# Editing a minibinder against a bacterial AbfB domain-containing protein

The target is a bacterial AbfB domain-containing protein.

Target sequence: MYISFQSFNFTELFIRHANFVGELTSVVSDLDKNDASFKIERGLGDTKLVSFRSLNFNSYYLRHQNFEIKLHENVGERFGGHEPDNQFLADATFIWRPGNADSTASSFESLNFPGRYIRHRNLHLYLESGDDDLFRKDSTFRIVPGFAQPTSPIIG

Starting binder sequence: MEYFNFIELFEDVGEINEKDDFIKDPDLTLEEIKEKIKEKAKKKSKAIKKLILTLLKIYLKEEEEKQ

Folding the sequences together gives this model.
């Protein structure tokens, strides 16, 4: 099941990756639709939590790095889990919470940096903390049906 | 502080779709499905119930598109 993340306060804009960087953009082209589609999975660093697999870079996950949101490959997966990158696994794992601005929406707190959330700022995504209304809105997203889904397997 | 436990959330969604036929019943209305989900879901948070319903709607839309 692939989903997309609508911004709570910029309702025409969605989380996507662009050149492996997390951004908030409109979704128009087929490329945009693929870039904005993610699968919510058991957290790579904690199976009670979540990680976000990319549809079109299917071994890649959203992760924080230097408090920016990036799309990077889980290289440990290539070796059948025998050579895990524990830093990557933790960086790609988020606590799925009721939205900071609206409890019927969602916010995503970092597993390894408590109090920091995925938030947009200047149309880029960061891992930041805050306690004002703007931060609460910027860190709140609505889960919607993915703009793209895997191709139908039977017909080819 | 409240969070959505992934294991519990998707077990609840899967159990509703696999073991409980009321979502697969073509004679049930959306309101009847919502009420059955509320009864089956032991989590009482409004946020969790809304999220489960959202995920089920996404799942059902995906199943329709496979047709």
């Amino acid at each position: 099941m692939y989903i997309s993340f609508q911004s709570f306060n910029f309702t025409e804009l969605f989380i996507r990756h662009a050149n492996f960087v997390g951004e908030l953009t409109s979704v128009v082209s087929d490329l945009d639709k693929n870039d904005a589609s993610f699968k919510i999975e058991r957290g790579l660093g904690d199976t009670k939590l979540v990680s976000f697999r990319s549809l079109n870079f299917n071994s890649y996950y959203l992760r924080h790095q230097n408090f920016e949101i990036k799309l990077h490959e889980n290289v440990g997966e290539r070796f059948g889990g025998h050579e895990p990158d524990n830093q990557f696994l933790a960086d790609a794992t988020f606590i799925w919470r009721p939205g900071n601005a609206d409890s019927t929406a969602s916010s995503f707190e970092s597993l390894n940096f408590p109090g920091r959330y995925i938030r947009h700022r200047n149309l880029h995504l960061y891992l930041e903390s805050g306690d004002d209304d703007l931060f609460r809105k910027d860190s709140t997203f609505r889960i919607v049906p993915g703009f793209a889904q895997p191709t139908s397997p039977i017909i080819g | 502080m409240e969070y959505f436990n992934f294991i519990e959330l998707f077990e609840d969604v899967g159990e509703i779709n696999e073991k409980d036929d009321f979502i697969k019943d073509p004679d049930l209305t959306l309101e009847e499905i919502k009420e059955k989900i509320k009864e089956k879901a032991k989590k009482k948070s409004k946020a969790i119930k809304k999220l489960i319903l959202t995920l089920l709607k996404i799942y059902l839309k995906e199943e329709e598109e496979k047709q």

All structures and binding outcomes here are computational predictions, not laboratory measurements.

## Step 1: F to I at position 4, L to V at position 55

Judged against the starting design, the first reference, this variant's predicted hold on the target is far firmer. In the binder's N-terminal loop, F4 lies against target W96, R97 and P98; I4 keeps only W96, including their backbone hydrogen bond. In helix 3, position 55 trades target M1 for W96. The pose shifts, and binder I16, N17 and K19 reach target R42 and K39. Smaller hydrophobic side chains may allow this reseating, though neither edit is tested alone. The variant becomes the reference.

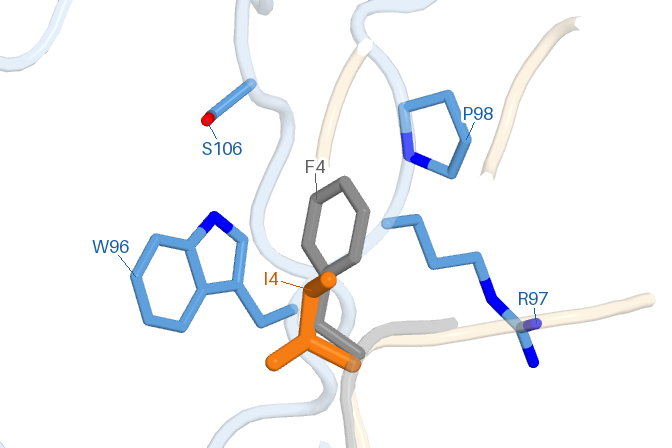
F to I at position 4 beside target W96, R97, P98 and S106, with the old side chain gray, the new one orange and target residues blue. These views use one predicted model apiece and draw its polar contacts as dashes; the discussion ignores those that don't recur across predictions.

## Step 2: D to Y at position 20

This edit sharply lowers predicted affinity. D20, in the binder's second strand, forms a salt bridge with target R42 and a hydrogen bond to its backbone. Y20 finds no stable partner, and binder I16, N17 and K19 lose their contacts too. The ring is probably too bulky for this polar patch. The reference stands.

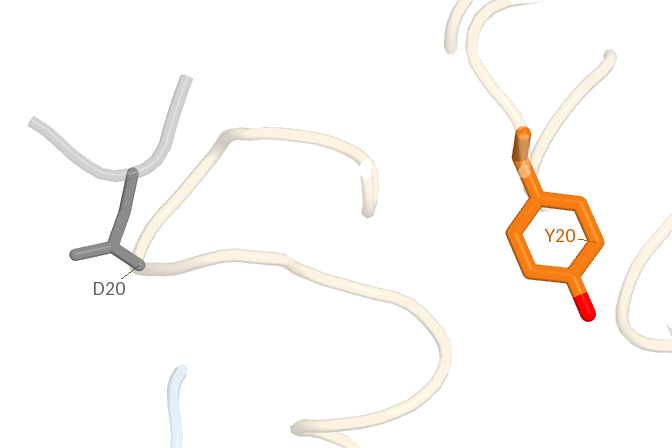
D to Y at position 20, with the old binder laid onto the new pose and no target residue near enough to draw.

## Step 3: D to A at position 21, Y to V at position 59

These edits render the binder far less potent at binding in the model. D21, in strand 2, forms a salt bridge with target K39, which A21 only grazes. In helix 3, Y59 has little target contact, while V59 rests on target M1. The lost charge pair is the likelier cause, but it is not isolated. Both edits are dropped.

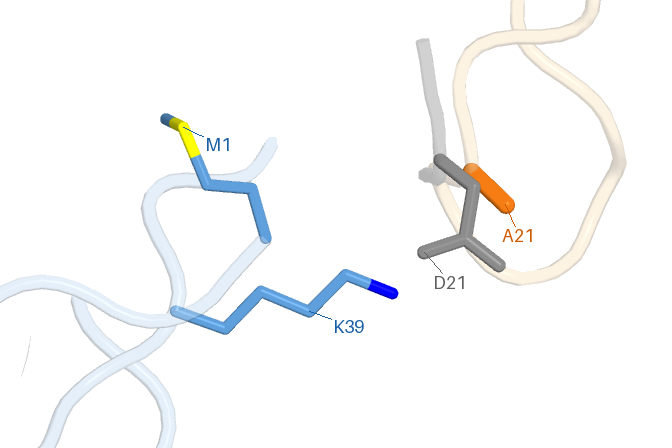
D to A at position 21, with target M1 and K39.

## Step 4: E to D at position 2, E to R at position 62

Against the reference, the predicted hold is far looser. Binder E2 hydrogen-bonds through its backbone to target R97, and E62, in helix 3, brushes target M1. The variant has no reliable pose, so contacts cannot show whether the shorter acid or the reversed charge is responsible. Neither edit is kept.

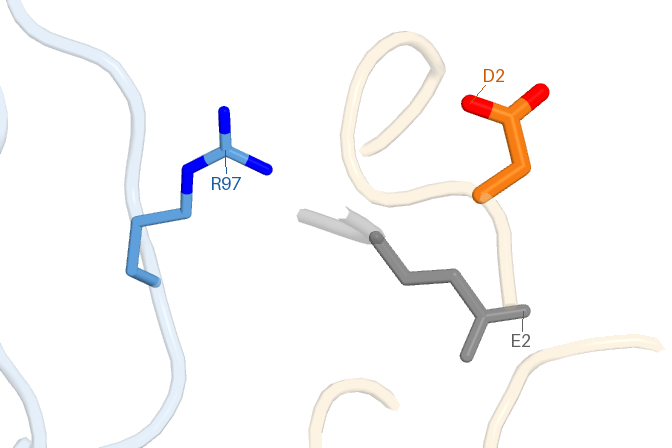
E to D at position 2, with target R97.

## Step 5: D to N at position 20

The edit greatly raises predicted affinity. Binder D20 pairs with target R42 but also sits close to the like charge of target E41. N20 gives up the salt bridge, hydrogen-bonds to both residues and adds a bond from its backbone to target K39. Binder V55 and I58 also gain packing. A neutral amide of similar size plausibly removes the repulsion while preserving polar contact. This variant is the new reference.

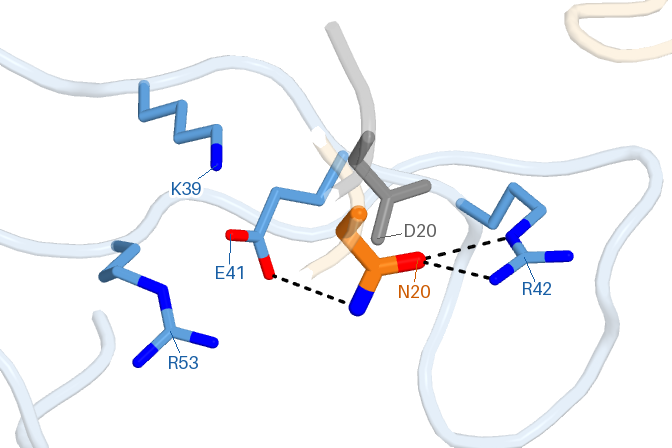
D to N at position 20, with target K39, E41, R42 and R53.

## Step 6: I to Y at position 4

This edit makes the binder less potent in the prediction. Like I4, Y4 packs against target W96 and keeps the backbone hydrogen bond, so local contacts do not explain the decline. Farther off, binder N20 exchanges its bonds to target K39 and E41 for one to the R42 backbone. Together with step 1, the result suggests that a compact aliphatic residue suits position 4 better than a ring. I4 stays.

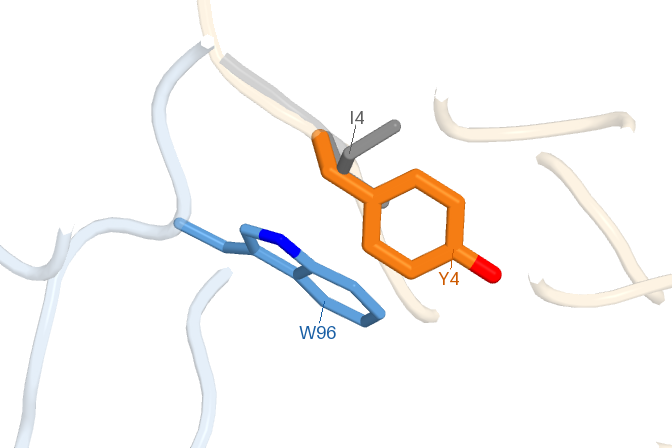
I to Y at position 4, with target W96.

## Step 7: N to M at position 17, T to L at position 54

The variant's modelled grip is much looser than the reference's. N17, in binder strand 1, bonds through its backbone to target R42, and T54, in helix 3, skims target I143. With both polar residues made hydrophobic, no dependable pose emerges, and the loss cannot be assigned to either. The reference is unchanged.

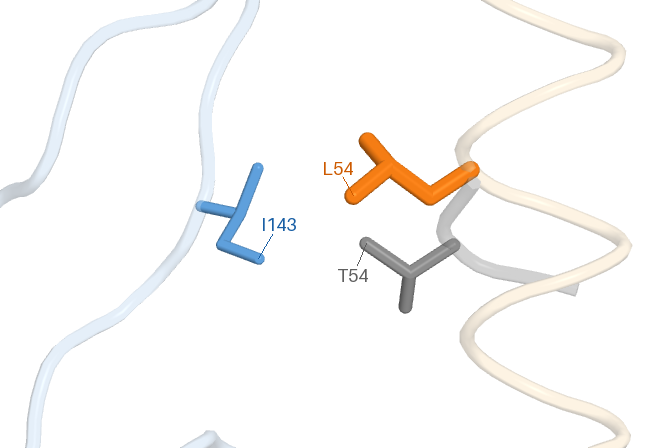
T to L at position 54, with target I143.

## Step 8: N to L at position 20

Predicted affinity falls steeply with this edit. Binder N20 hydrogen-bonds to target K39, E41 and R42, whereas the variant cannot be placed with confidence. Leucine is near asparagine in size, but its side chain forms no hydrogen bonds. The results for D, Y, N and L suggest that this site needs a small, polar, preferably neutral residue. N20 stays.

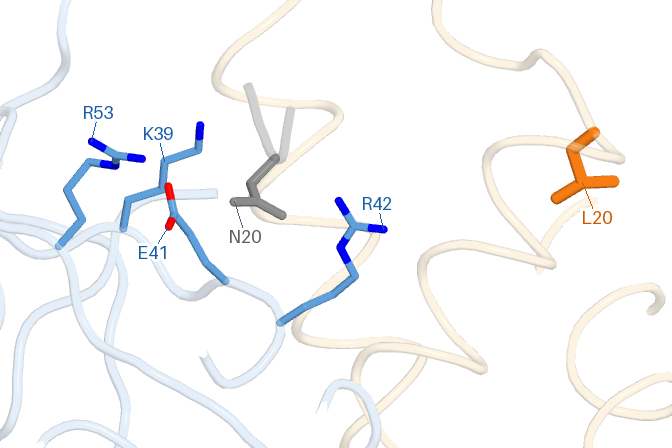
N to L at position 20, with the variant laid onto the earlier design's pose beside target K39, E41, R42 and R53.

## Step 9: N to D at position 5, I to D at position 48

The pair leaves the binder far less potent in the model. In the N-terminal loop, D5 lies against target K48 as N5 does. In helix 3, I48 packs against target P98, but D48 holds no lasting contact. Binder I7, I16 and N20 also lose interactions. An acid is probably a poor partner for the proline ring, although either edit could contribute. Both are discarded.

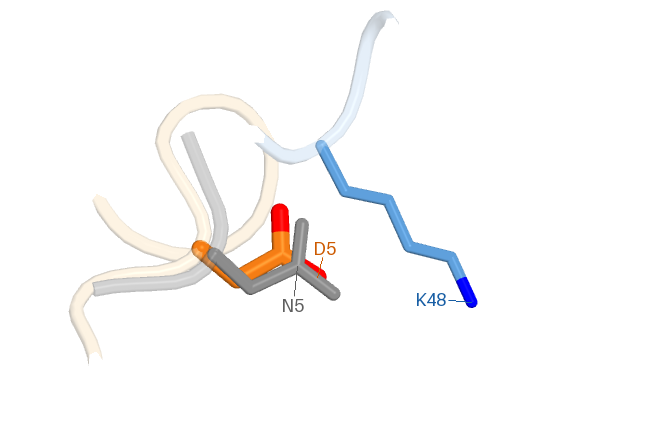
N to D at position 5, with target K48.

## Step 10: M to L at position 1, E to V at position 2

Relative to the reference, the predicted hold is looser. Both binder positions keep their backbone hydrogen bonds to target R97, L1 still packs against it, and V2 adds contact with target P98. Binder N20 swaps its bond to target K39 for one to the R42 backbone. These small changes offer no clear explanation. The reference stands.

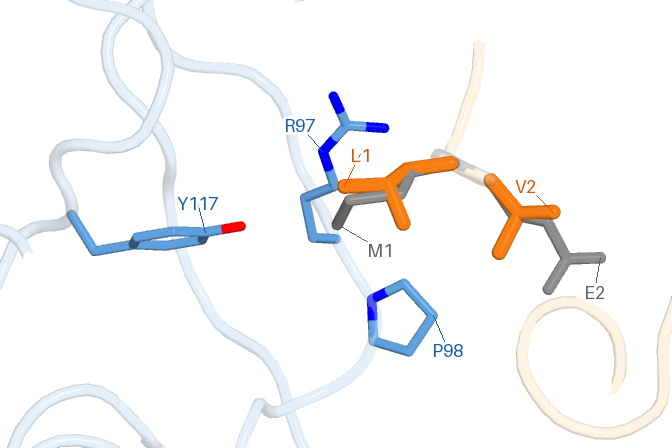
M to L at position 1 and E to V at position 2, with target R97, P98 and Y117.

## Step 11: N to K at position 5, K to R at position 61

These edits strongly reduce predicted affinity. Binder N5 rests on target K48, and K61, in helix 3, on target P145; the variant yields no trustworthy pose. A lysine beside K48 could be repelled, but the two edits are not separated. Neither is carried forward.

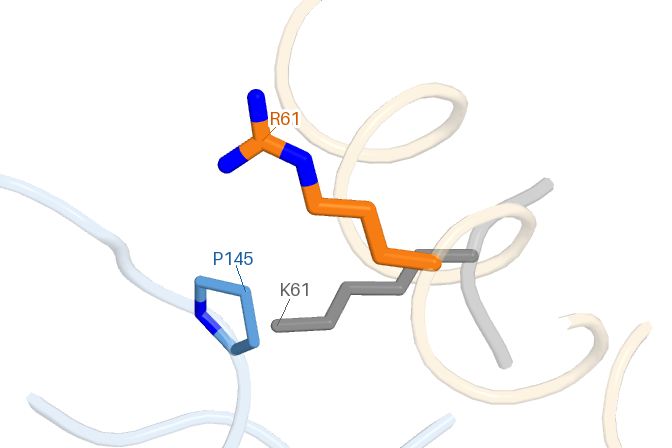
K to R at position 61, with the variant laid onto the earlier design's pose beside target P145.

## Step 12: N to E at position 5

This edit renders the binder far less potent in the prediction. Despite its complementary charge, E5 fails to keep the contact that N5 makes with target K48. The pose shifts, moving binder M1 from target R97 to W96 and binder E2 from R97 to K48. Every variant with a charge at position 5 fares poorly, which suggests that the neutral amide helps keep the loop in register. N5 stays.

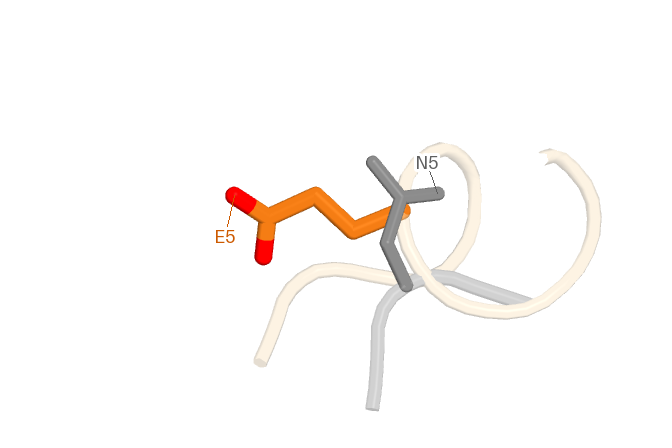
N to E at position 5, with the old binder laid onto the new pose and no target residue within drawing range.

## Step 13: Y to I at position 59, E to Q at position 62

Judged against the reference, the predicted hold is about the same. Binder position 59 only brushes target M1 with either residue. Q62 loses the packing of E62 against target M1 but retains the hydrogen bond to the target's Y2 backbone, which evidently needs no charge. Binder N20 rearranges as in step 6, here without apparent cost. The reference is retained.

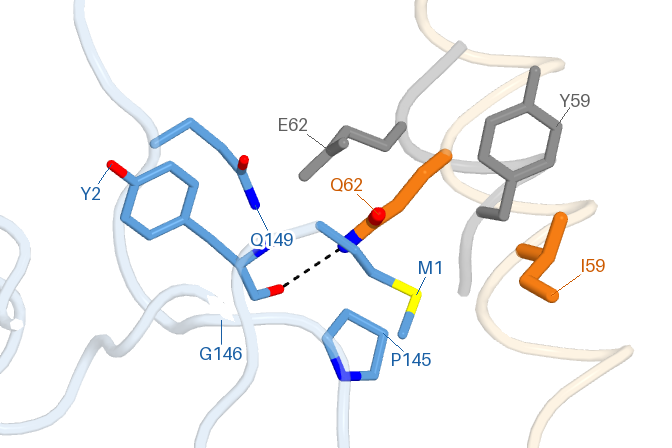
E to Q at position 62 and Y to I at position 59, with target M1, Y2, P145, G146 and Q149.

## Step 14: I to M at position 7, L to I at position 51

These edits raise predicted affinity. In binder helix 1, I7 touches target T47 and K48, while the longer M7 touches T47 and R42. In helix 3, L51 contacts target P98, and I51 adds W96. Binder E2 and A47 also gain packing. Both new side chains may fit their surfaces more closely, though the credit cannot be divided. The variant becomes the reference.

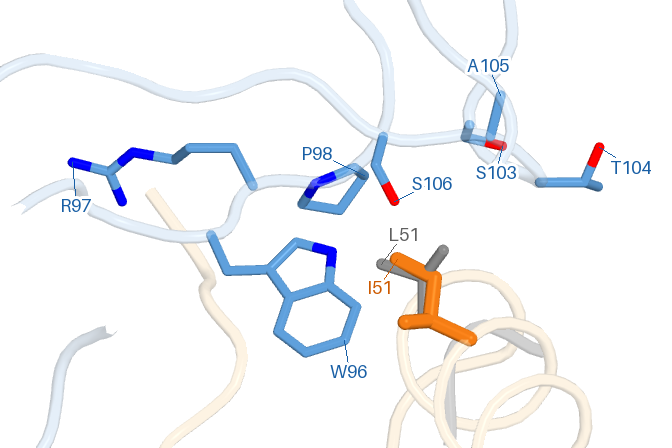
L to I at position 51, with target W96, R97, P98 and S103 to S106.

## Step 15: T to Y at position 54

The edit makes the binder less potent in the model. Binder T54 scarcely reaches target I143, whereas Y54 hydrogen-bonds to its backbone. Elsewhere, binder L9, I16 and E18 gain contacts, but E2 leaves target P98, I16 stops packing on target R42, and N20 loses its bond to target K39. The larger residue may disturb the overall seating more than its new bond repays. T54 stays.

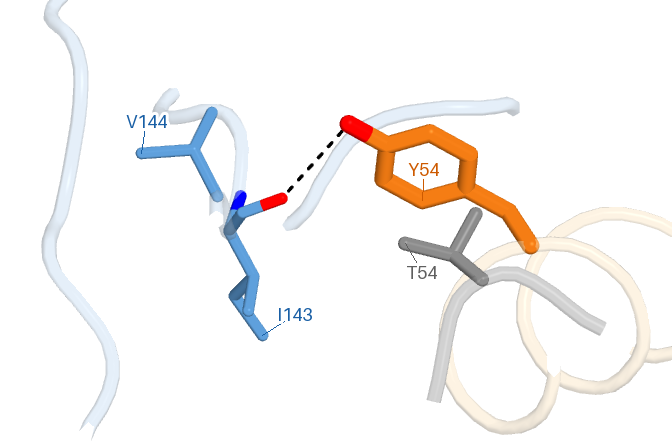
T to Y at position 54, with target I143 and V144.

## Step 16: V to W at position 55

Against the reference, the predicted hold is looser. Binder V55 and W55 both pack against target M1 and W96. Binder F6 and Y59 gain packing, but E62 loses its hydrogen bond to the target's Y2 backbone. The indole may push helix 3 out of place, consistent with valine replacing the larger leucine in step 1. V55 stays.

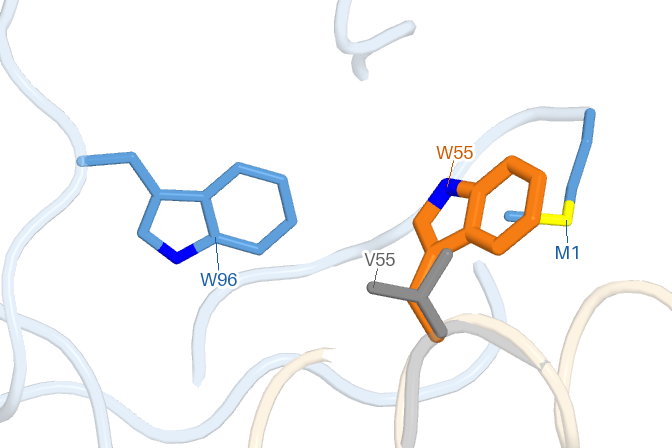
V to W at position 55, with target M1 and W96.

## The final design

The best design is that of step 14, predicted to bind far better than the start, with a confidently modelled interface. It carries F to I at position 4, I to M at position 7, D to N at position 20, L to I at position 51 and L to V at position 55.

Final binder sequence: MEYINFMELFEDVGEINEKNDFIKDPDLTLEEIKEKIKEKAKKKSKAIKKIILTVLKIYLKEEEEKQ

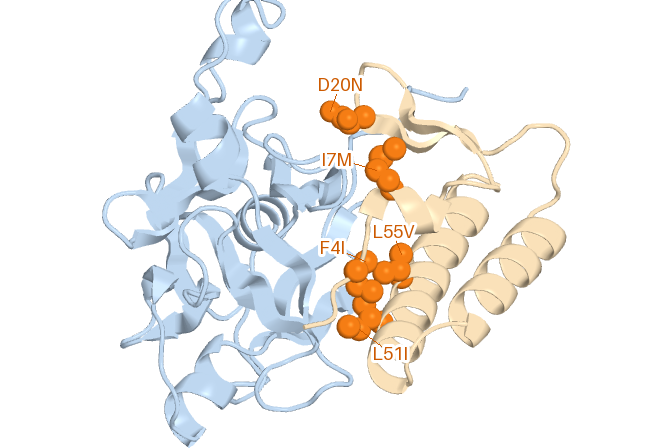
The whole final complex, with the target pale blue, the binder pale orange and side chains that differ from the start as orange spheres.

## What the predictions favor

Around target W96 and P98, the predictions favor compact, branched hydrophobic residues at binder positions 4, 48, 51 and 55. The binder's N-terminal segment is anchored by backbone hydrogen bonds to target R97, W96 and K48, with neutral N5 beside K48 and M7 reaching R42. Binder Y3, F6 and I58 supply further hydrophobic packing, though none is varied.

At target K39, E41 and R42, the preferred arrangement is a small neutral amide at binder position 20 and, less certainly, an acid at 21. Position 62 appears to accept E or Q for its bond to the target's Y2 backbone.

The predictions disfavor large aromatic residues at binder positions 4, 20, 54 and 55, leucine at 20, and a charge at 5. An added contact is not enough by itself, since several variants gain one and are still predicted to bind more weakly.